The starting design is a 63-residue minibinder whose two helices lie against a sensory transduction regulator from Mycolicibacterium neoaurum. All structures and outcomes here are computed, so each verdict on binding is a prediction from a modelled interface, not a measurement.

Target sequence: MNLQERLAAVVEALLPATREEDGALTVHHDGTFASLRVVSVGEGLDMVSLNQILVWDQPLDDALRGIVAGHTRNTLLGTVSLIEKDESADVLLRYNFPASGLTDEALSTLIMMVLATGADVRRTLVA

Starting binder: MKEILKILEKIIEEMKKFLKDFKKALKENGGDDEELKEKIKAFEKELYQFYVQLRILEREEDQ

The predicted pose of the binder on its target:
């Protein structure tokens, strides 16, 4: 089973997931939305790319910038970023990793820890 | 968690293998591939981030 099929099987066993036409998986977790896809970085060299939208279309102000800057500095399992769009912003968490050498159990554990990390960050943003 | 430490160690080992392959390919091109040089740089930065994750979580386990 290739990494893409392994990823789909692992994610679908954890959470309700939508398979997109391009092969990506979309999941909802505790108010966040995440996209997971396999990306080739070389022949036989595959990575999982995880991108999680924590909040979207938020009013952009100094309070939001300050909170996100703290998360960017302090979040360990993932990179938290503020994406500015004119007068609004989205907040994303990104985590990319090589996965071919991970067991299904390890892959499952890591994905859930990253999604939980993003959900924790979201809770501080919406409180 | 001890499981996350093992996961990170495996990720680091795989990133090292990727970098080895990229550096070998660059040598075979006579070191004249700017896209590959930038890929190596980006992956070295990502490898460093995984090492930081491992070191911090190791310290938390020792507490």
């Amino acid at each position: 089973m290739n990494l893409q099929e392994r990823l789909a099987a692992v994610v679908e066993a954890l959470l309700p997931a939508t398979r997109e036409e391009d092969g990506a998986l979309t999941v909802h977790h505790d108010g966040t939305f995440a996209s997971l896809r396999v990306v080739s970085v070389g022949e036989g060299l595959d990575m999982v790319s995880l991108n999680q939208i924590l909040v979207w279309d938020q009013p952009l102000d100094d309070a939001l910038r300050g909170i996100v800057a703290g998360h960017t500095r302090n979040t360990l399992l993932g990179t938290v970023s503020l994406i500015e769009k004119d007068e609004s912003a989205d907040v994303l968490l990104r985590y990319n990793f090589p996965a071919s050498g991970l067991t299904d159990e390890a892959l499952s554990t890591l994905i859930m820890m990253v999604l939980a990390t993003g959900a924790d960050v979201r809770r501080t943003l919406v409180a | 968690m001890k499981e996350i430490l093992k996961i990170l160690e495996k990720i680091i080992e795989e990133m090292k293998k990727f970098l080895k392959d990229f550096k070998k390919a660059l040598k075979e091109n006579g070191g004249d591939d700017e896209e590959l040089k930038e890929k190596i740089k980006a992956f070295e930065k990502e490898l460093y981030q995984f090492y930081v994750q491992l070191r911090i979580l190791e310290r938390e386990e020792d507490q």

On the binder's first helix, I4 and I7 rest on a target helix around L110 and M113, I11 and M15 meet target P98, and F18 covers a patch around target V41, L45 and M47. On the second, F43, F50 and Q53 run from target M47 past Y95 to the loop carrying L76. Each mutant is built on the baseline, the best design so far, and judged against it.

Which way does L5I/K23R/Q53L shift affinity? Neither way; predicted affinity is about unchanged. Binder positions 5 and 23 make no lasting contact before or after. Q53 hydrogen-bonds to target Y95, whereas leucine gives up that bond and lies against target L76 and L77 as the binder shifts. Greasy contact may roughly repay the lost polar one. The starting design remains the baseline.

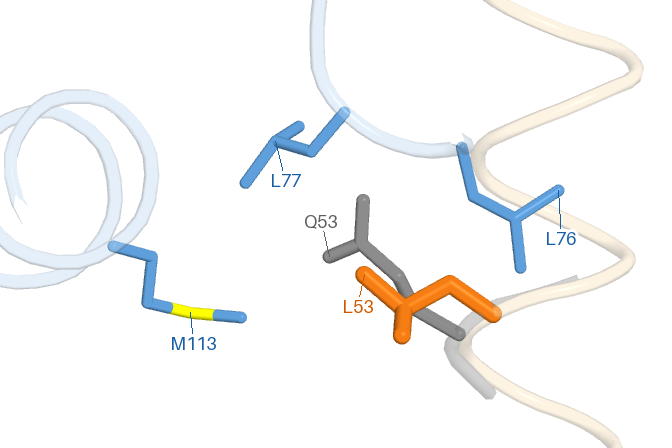
Q53L near target L76, L77 and M113, with the old binder overlaid on the new pose, the old side chain gray, the new one orange and target residues blue. Only one of the repeated predictions is pictured each time, with dashes for its possible hydrogen bonds; a bond that most other predictions lack is treated as absent in the text.

Does I4Q/A25R/A42E weaken the interaction? Yes, the model has it weakening sharply. Binder Q4 still touches target M113, but a polar amide is probably a poorer partner for methionine than isoleucine is. The new R25 gains a hydrogen bond to the backbone of target E43, while position 42 stays off the interface. Binder Q53 also stops packing against target Y95.

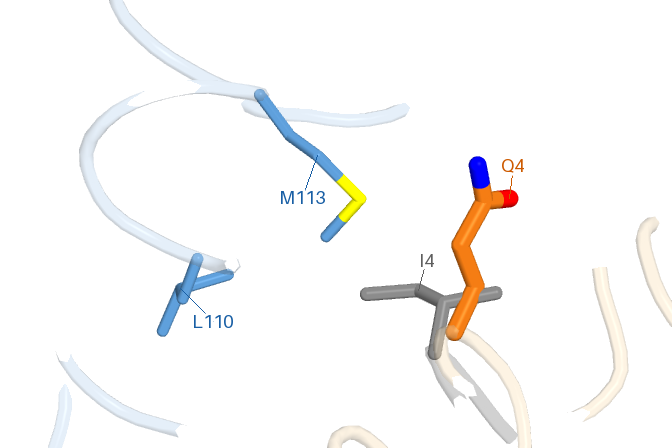
I4Q beside target L110 and M113.

Is binding impaired by M15I/F50N/Q53L? Yes, severely, by prediction. The mutant has no reliable placement, so its contacts cannot be read. In the baseline, binder M15 touches target P98 and F50 lies against target Y95 and F97. Q53L has already been tolerated, which points toward the other replacements or the combination.

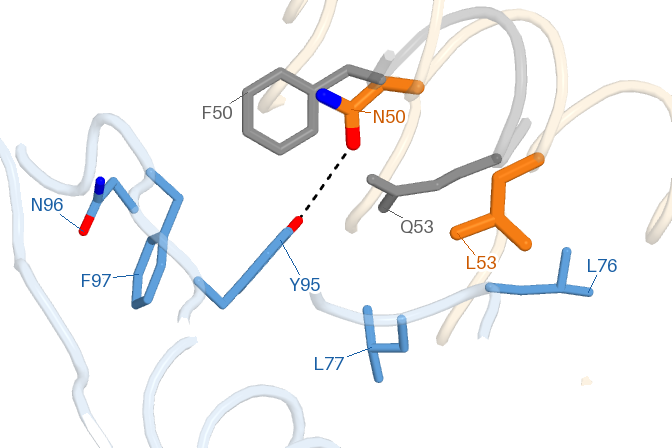
Q53L and F50N with target L76, L77, Y95, N96 and F97.

How would you characterise the effect of E3K/E14R/F43L? Strongly unfavourable in the model, which cannot settle on a bound arrangement. The mutant reverses the charges of binder E3, which grazes target T109, and E14, beside target P98. It also removes the ring that F43 sets against target V41 and M47. Either altered charge or lost packing could be responsible.

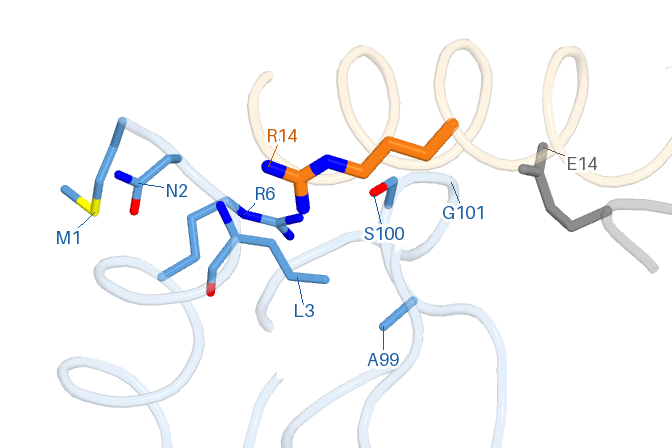
E14R, overlaid on the earlier pose, near target R6, A99, S100 and G101.

Should we expect I4V/K39Y/Q53E to leave binding intact or change it? Change it, and much for the worse, with no dependable pose predicted. Valine shortens the side chain facing target M113, tyrosine replaces a lysine bonded to the backbone of target V41, and glutamate brings a charge next to target L76. Burying that charge could be costly, but the effects cannot be separated.

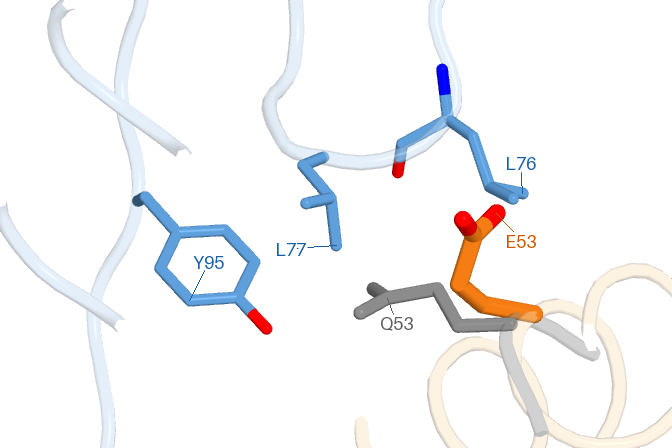
Q53E, overlaid on the earlier pose, with target L76, L77 and Y95.

Were the binder to carry I4L/K39E/L57F, how would it fare? Likely far worse than the baseline. Binder L4 keeps target M113, and F57 adds target L77 to the old contact with L76. However, E39 lacks the lysine's hydrogen bond to target V41, and binder F18 loses touch with target V41 and M47. Loosening at that end may outweigh the extra packing at the other.

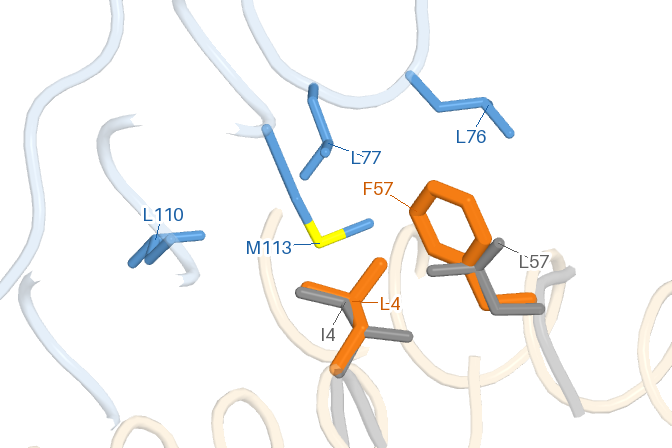
I4L and L57F with target L76, L77, L110 and M113.

In which direction does K6R/Q49K/Q53L move affinity? Upward; predicted affinity rises. Binder position 6 stays out of contact, and L53 keeps target L76 while giving up Y95, with the pose shifting again. Q49 made no lasting contact, but K49 lies along target L76 and hydrogen-bonds to target T79 and the backbone of T75 and G78. Lysine suits such a loop, offering a greasy stem and a charged tip for exposed oxygens. Since Q53L brought no gain in its first combination, K49 is the likeliest contributor. All three replacements enter the baseline.

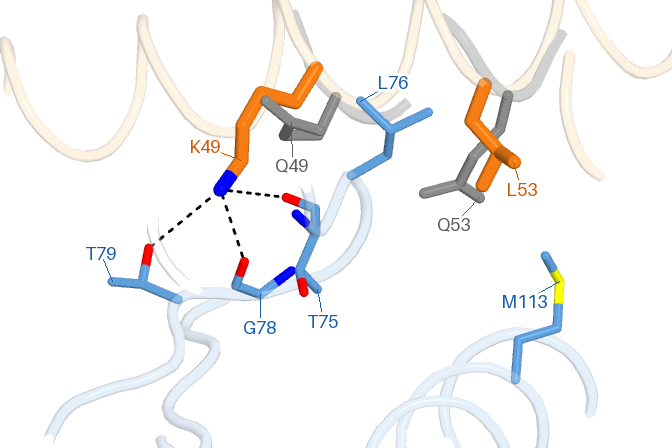
Q53L and Q49K with target T75, L76, G78, T79 and M113, the old binder overlaid on the new pose.

Does M15I/D21K/V52I weaken the interaction? Yes, greatly, according to the model, which finds no convincing pose. In the baseline, binder M15 meets target P98, D21 brushes target L45 and V52 rests on target L76. M15I has now appeared twice with this result, suggesting that a stiff, branched isoleucine fits poorly where a flexible methionine sits.

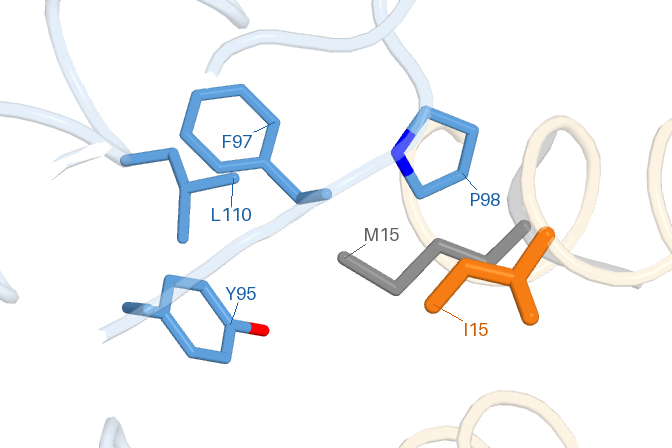
M15I with target Y95, F97, P98 and L110.

Does binding suffer with F22L/K39Y/F50N? Not at all; it is predicted to improve. Binder K39 only grazes target V41 in the shifted pose, whereas Y39 packs against V41 and M47. L22 makes lighter contact there than F22 did. At position 50, phenylalanine's packing on target L77 and L110 gives way to asparagine's hydrogen bonds with target Y95 and the L76 backbone. Binder E3 also gains a bond to target T109.

K39Y and F50N each appeared earlier in a mutant that lost its pose, so their value seems to depend on the surrounding residues. All three replacements are carried forward.

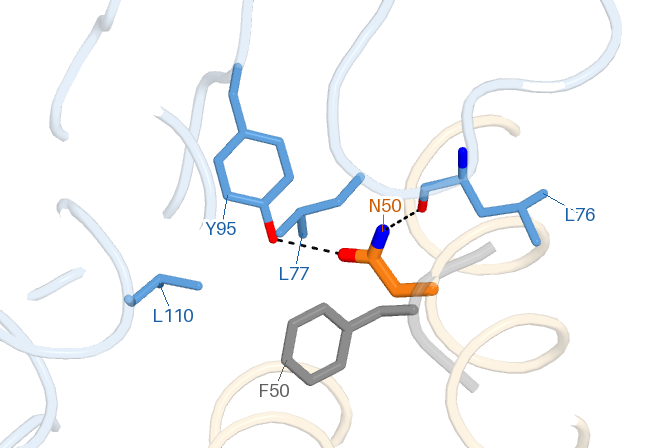
F50N with target L76, L77, Y95 and L110.

What is the effect of E3A/I11N/F43H on binding? Very unfavourable, as modelled. Alanine cannot make binder E3's bond to target T109. I11 sits among target F97, L102 and L110, and asparagine keeps only L110 of these, although it bonds to Y95. H43 trades target M47, N96 and F97 for P98. Polar groups probably serve these largely hydrophobic surfaces badly.

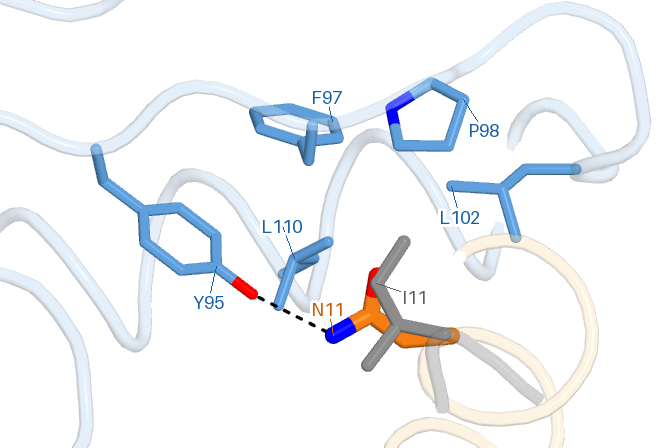
I11N with target Y95, F97, P98, L102 and L110.

Should I11F/E14L/I56M preserve binding or alter it? Alter it, for the worse, the model says. Each new side chain touches more: F11 adds target Y95, L14 adds target P98 and L102, and M56 settles on target L76. Yet binder E3 loses target T109, and I7 loses target L110 and M113. The extra bulk may displace the start of the first helix, though the contacts do not establish this.

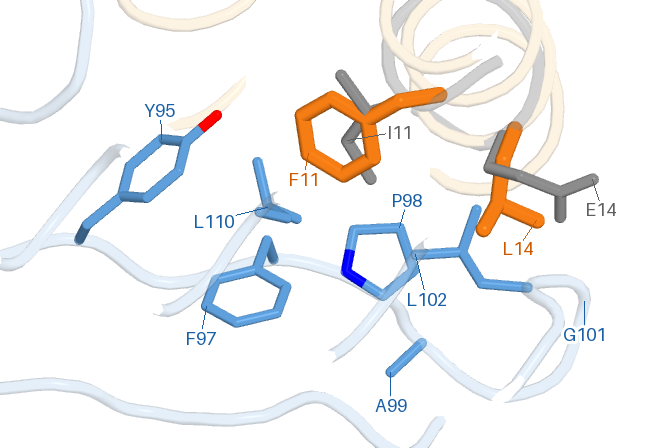
I11F and E14L with target Y95, F97, P98, G101, L102 and L110.

How would a binder carrying F18L/D21L/Y39R compare with the baseline? Its predicted binding is far worse. Binder F18 spans target V41, L45, D46, M47 and P98, while leucine reaches only L45 and M47. R39 keeps target V41 but loses M47, and position 21 stays on target L45. Removing both aromatic rings plausibly leaves this broad patch poorly covered.

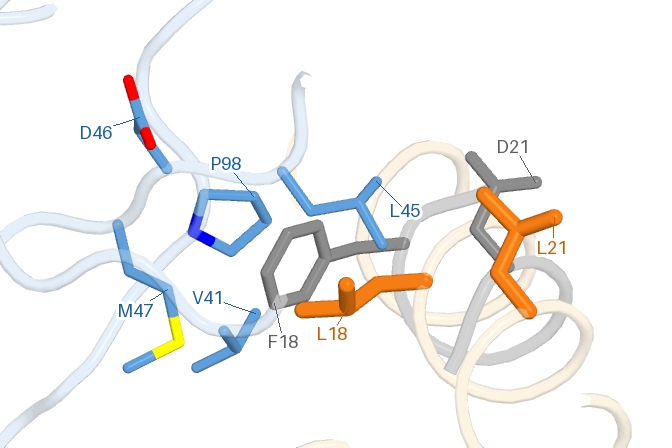
F18L and D21L with target V41, L45, D46, M47 and P98.

Which way does affinity go with I11S/V52A/L53A? Downward; it is expected to drop. Serine at binder position 11 only skims the hydrophobic pocket that isoleucine occupied, and loses target F97. Both alanines still touch target L76, but offer less surface than valine and leucine. Less hydrophobic burial is the likely cost.

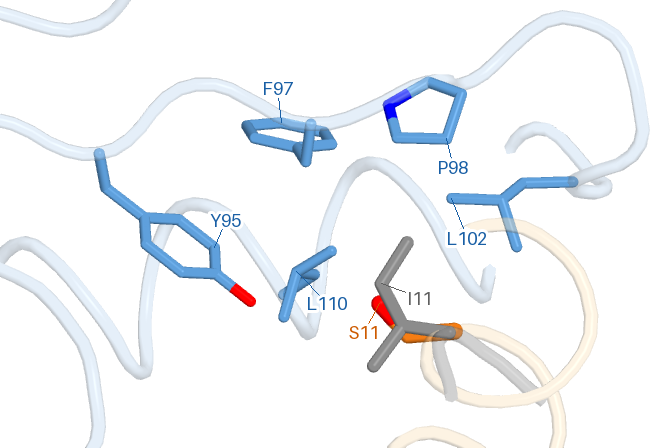
I11S with target Y95, F97, P98, L102 and L110.

Is the interaction weakened by D21P/L36I/F43M? No, it is predicted to be essentially unaffected. Binder position 21 still meets target L45, even as proline, and position 36 still just brushes target V41. M43 exchanges target M47, N96 and F97 for P98, so a ring appears dispensable here. Histidine made the same exchange in a much poorer mutant, which casts more suspicion on its companions, E3A and I11N. The baseline stays.

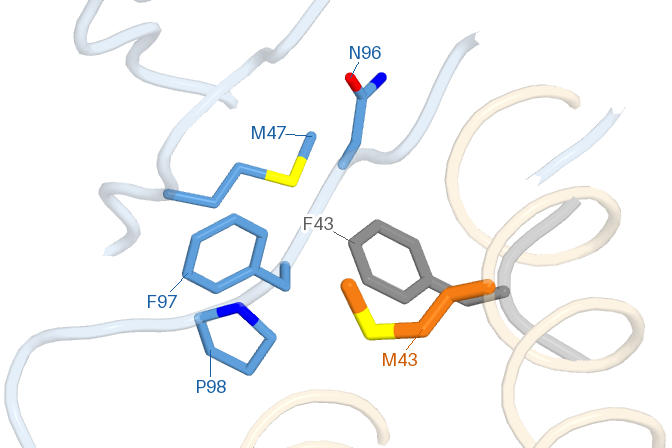
F43M with target M47, N96, F97 and P98.

Is binding impaired by Y39L/E46Y/I56Y? Yes, heavily, in the prediction. Binder L39 keeps target V41 and M47, while Y56 loses isoleucine's faint contact with target L76. The clearest change is at binder E46, which hydrogen-bonds to target T79 and the G78 backbone. Tyrosine forfeits those bonds and reaches the backbone of target R94 instead, apparently a poor trade.

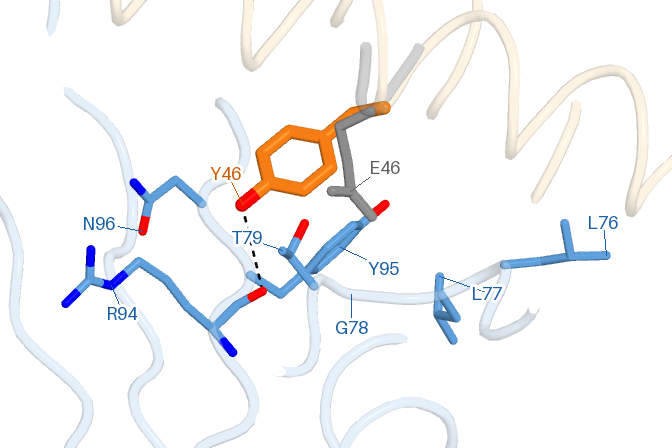
E46Y with target L76, G78, T79, R94, Y95 and N96.

How is K10H/I11M/K49R best characterised? As unfavourable: modelled binding suffers. Binder H10 keeps target L102 and adds a bond to the G101 backbone, and M11 touches the same residues as isoleucine. R49 retains target L76 and T79 but swaps the backbone bonds at T75 and G78 for one at T72. Arginine's longer, broader tip may match this loop less well than lysine's.

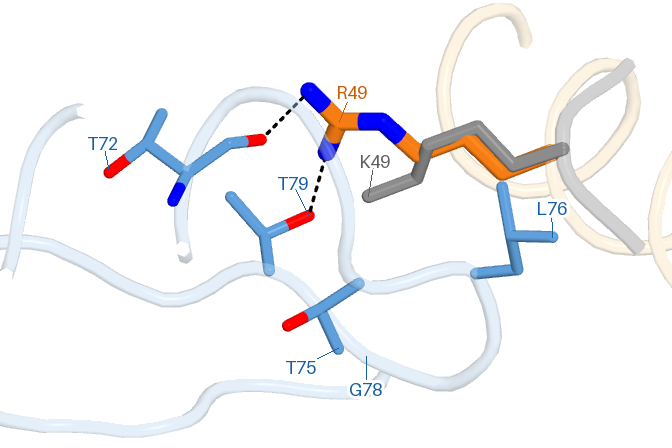
K49R with target T72, T75, L76, G78 and T79.

Should we expect F18Y/L22V/E46M to keep binding intact or change it? Change it, with a large predicted loss. Binder Y18 gains a bond to the backbone of target L45 but loses target V41 and D46, while V22 rests on L45. M46 touches target Y95 and N96 but cannot reproduce glutamate's bonds to G78 and T79, a plausible cost. Binder E3 and I7 lose contacts too, as in several unrelated mutants, so that loss says little about the cause.

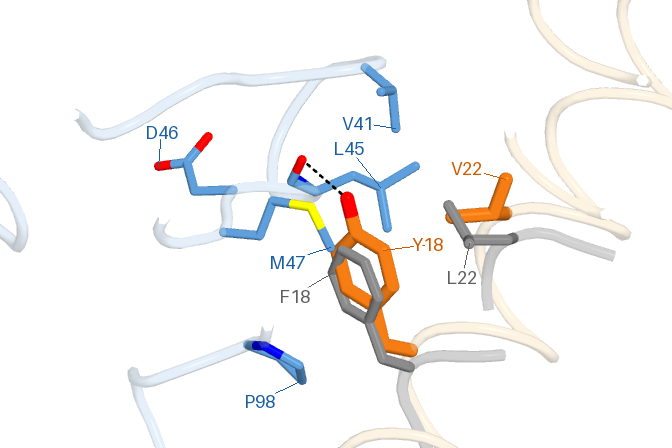
F18Y and L22V with target V41, L45, D46, M47 and P98.

The best design overall carries K6R/F22L/Y39 in place of K39, together with Q49K/F50N/Q53L. It has a confidently modelled interface and is predicted to bind far better than the start.

Final binder: MKEILRILEKIIEEMKKFLKDLKKALKENGGDDEELKEYIKAFEKELYKNYVLLRILEREEDQ

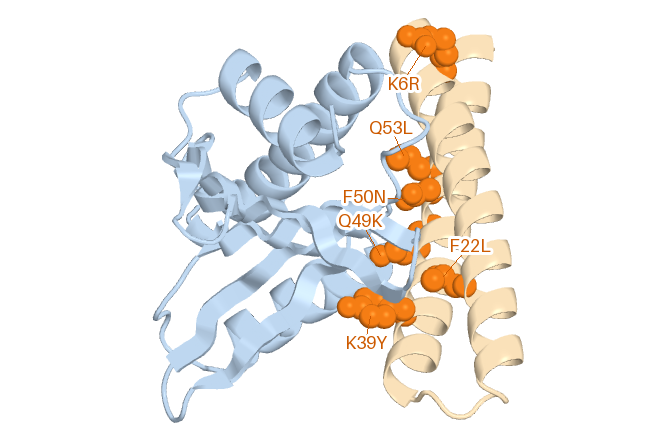
The whole final complex, with the target pale blue, the binder pale orange and the side chains that differ from the start as orange spheres.

Because replacements always came in groups, the preferences at single positions are inferences. On the binder's first helix, the predictions favour isoleucines at 4 and 7 against the target helix around M113, isoleucine at 11 among target F97, L102 and L110, and methionine at 15 beside target P98. The patch around target V41 and M47 seems best covered by binder F18 and Y39, while position 43 accepts phenylalanine or methionine.

At the target loop from T75 to T79, they favour well-placed hydrogen bonds from binder E46, K49 and N50, with V52 and L53 supplying hydrophobic cover for target L76. They argue against isoleucine at binder position 15, polar or bulkier residues at 11, altering F18, and giving up the loop bonds of E46 or K49 for contacts elsewhere.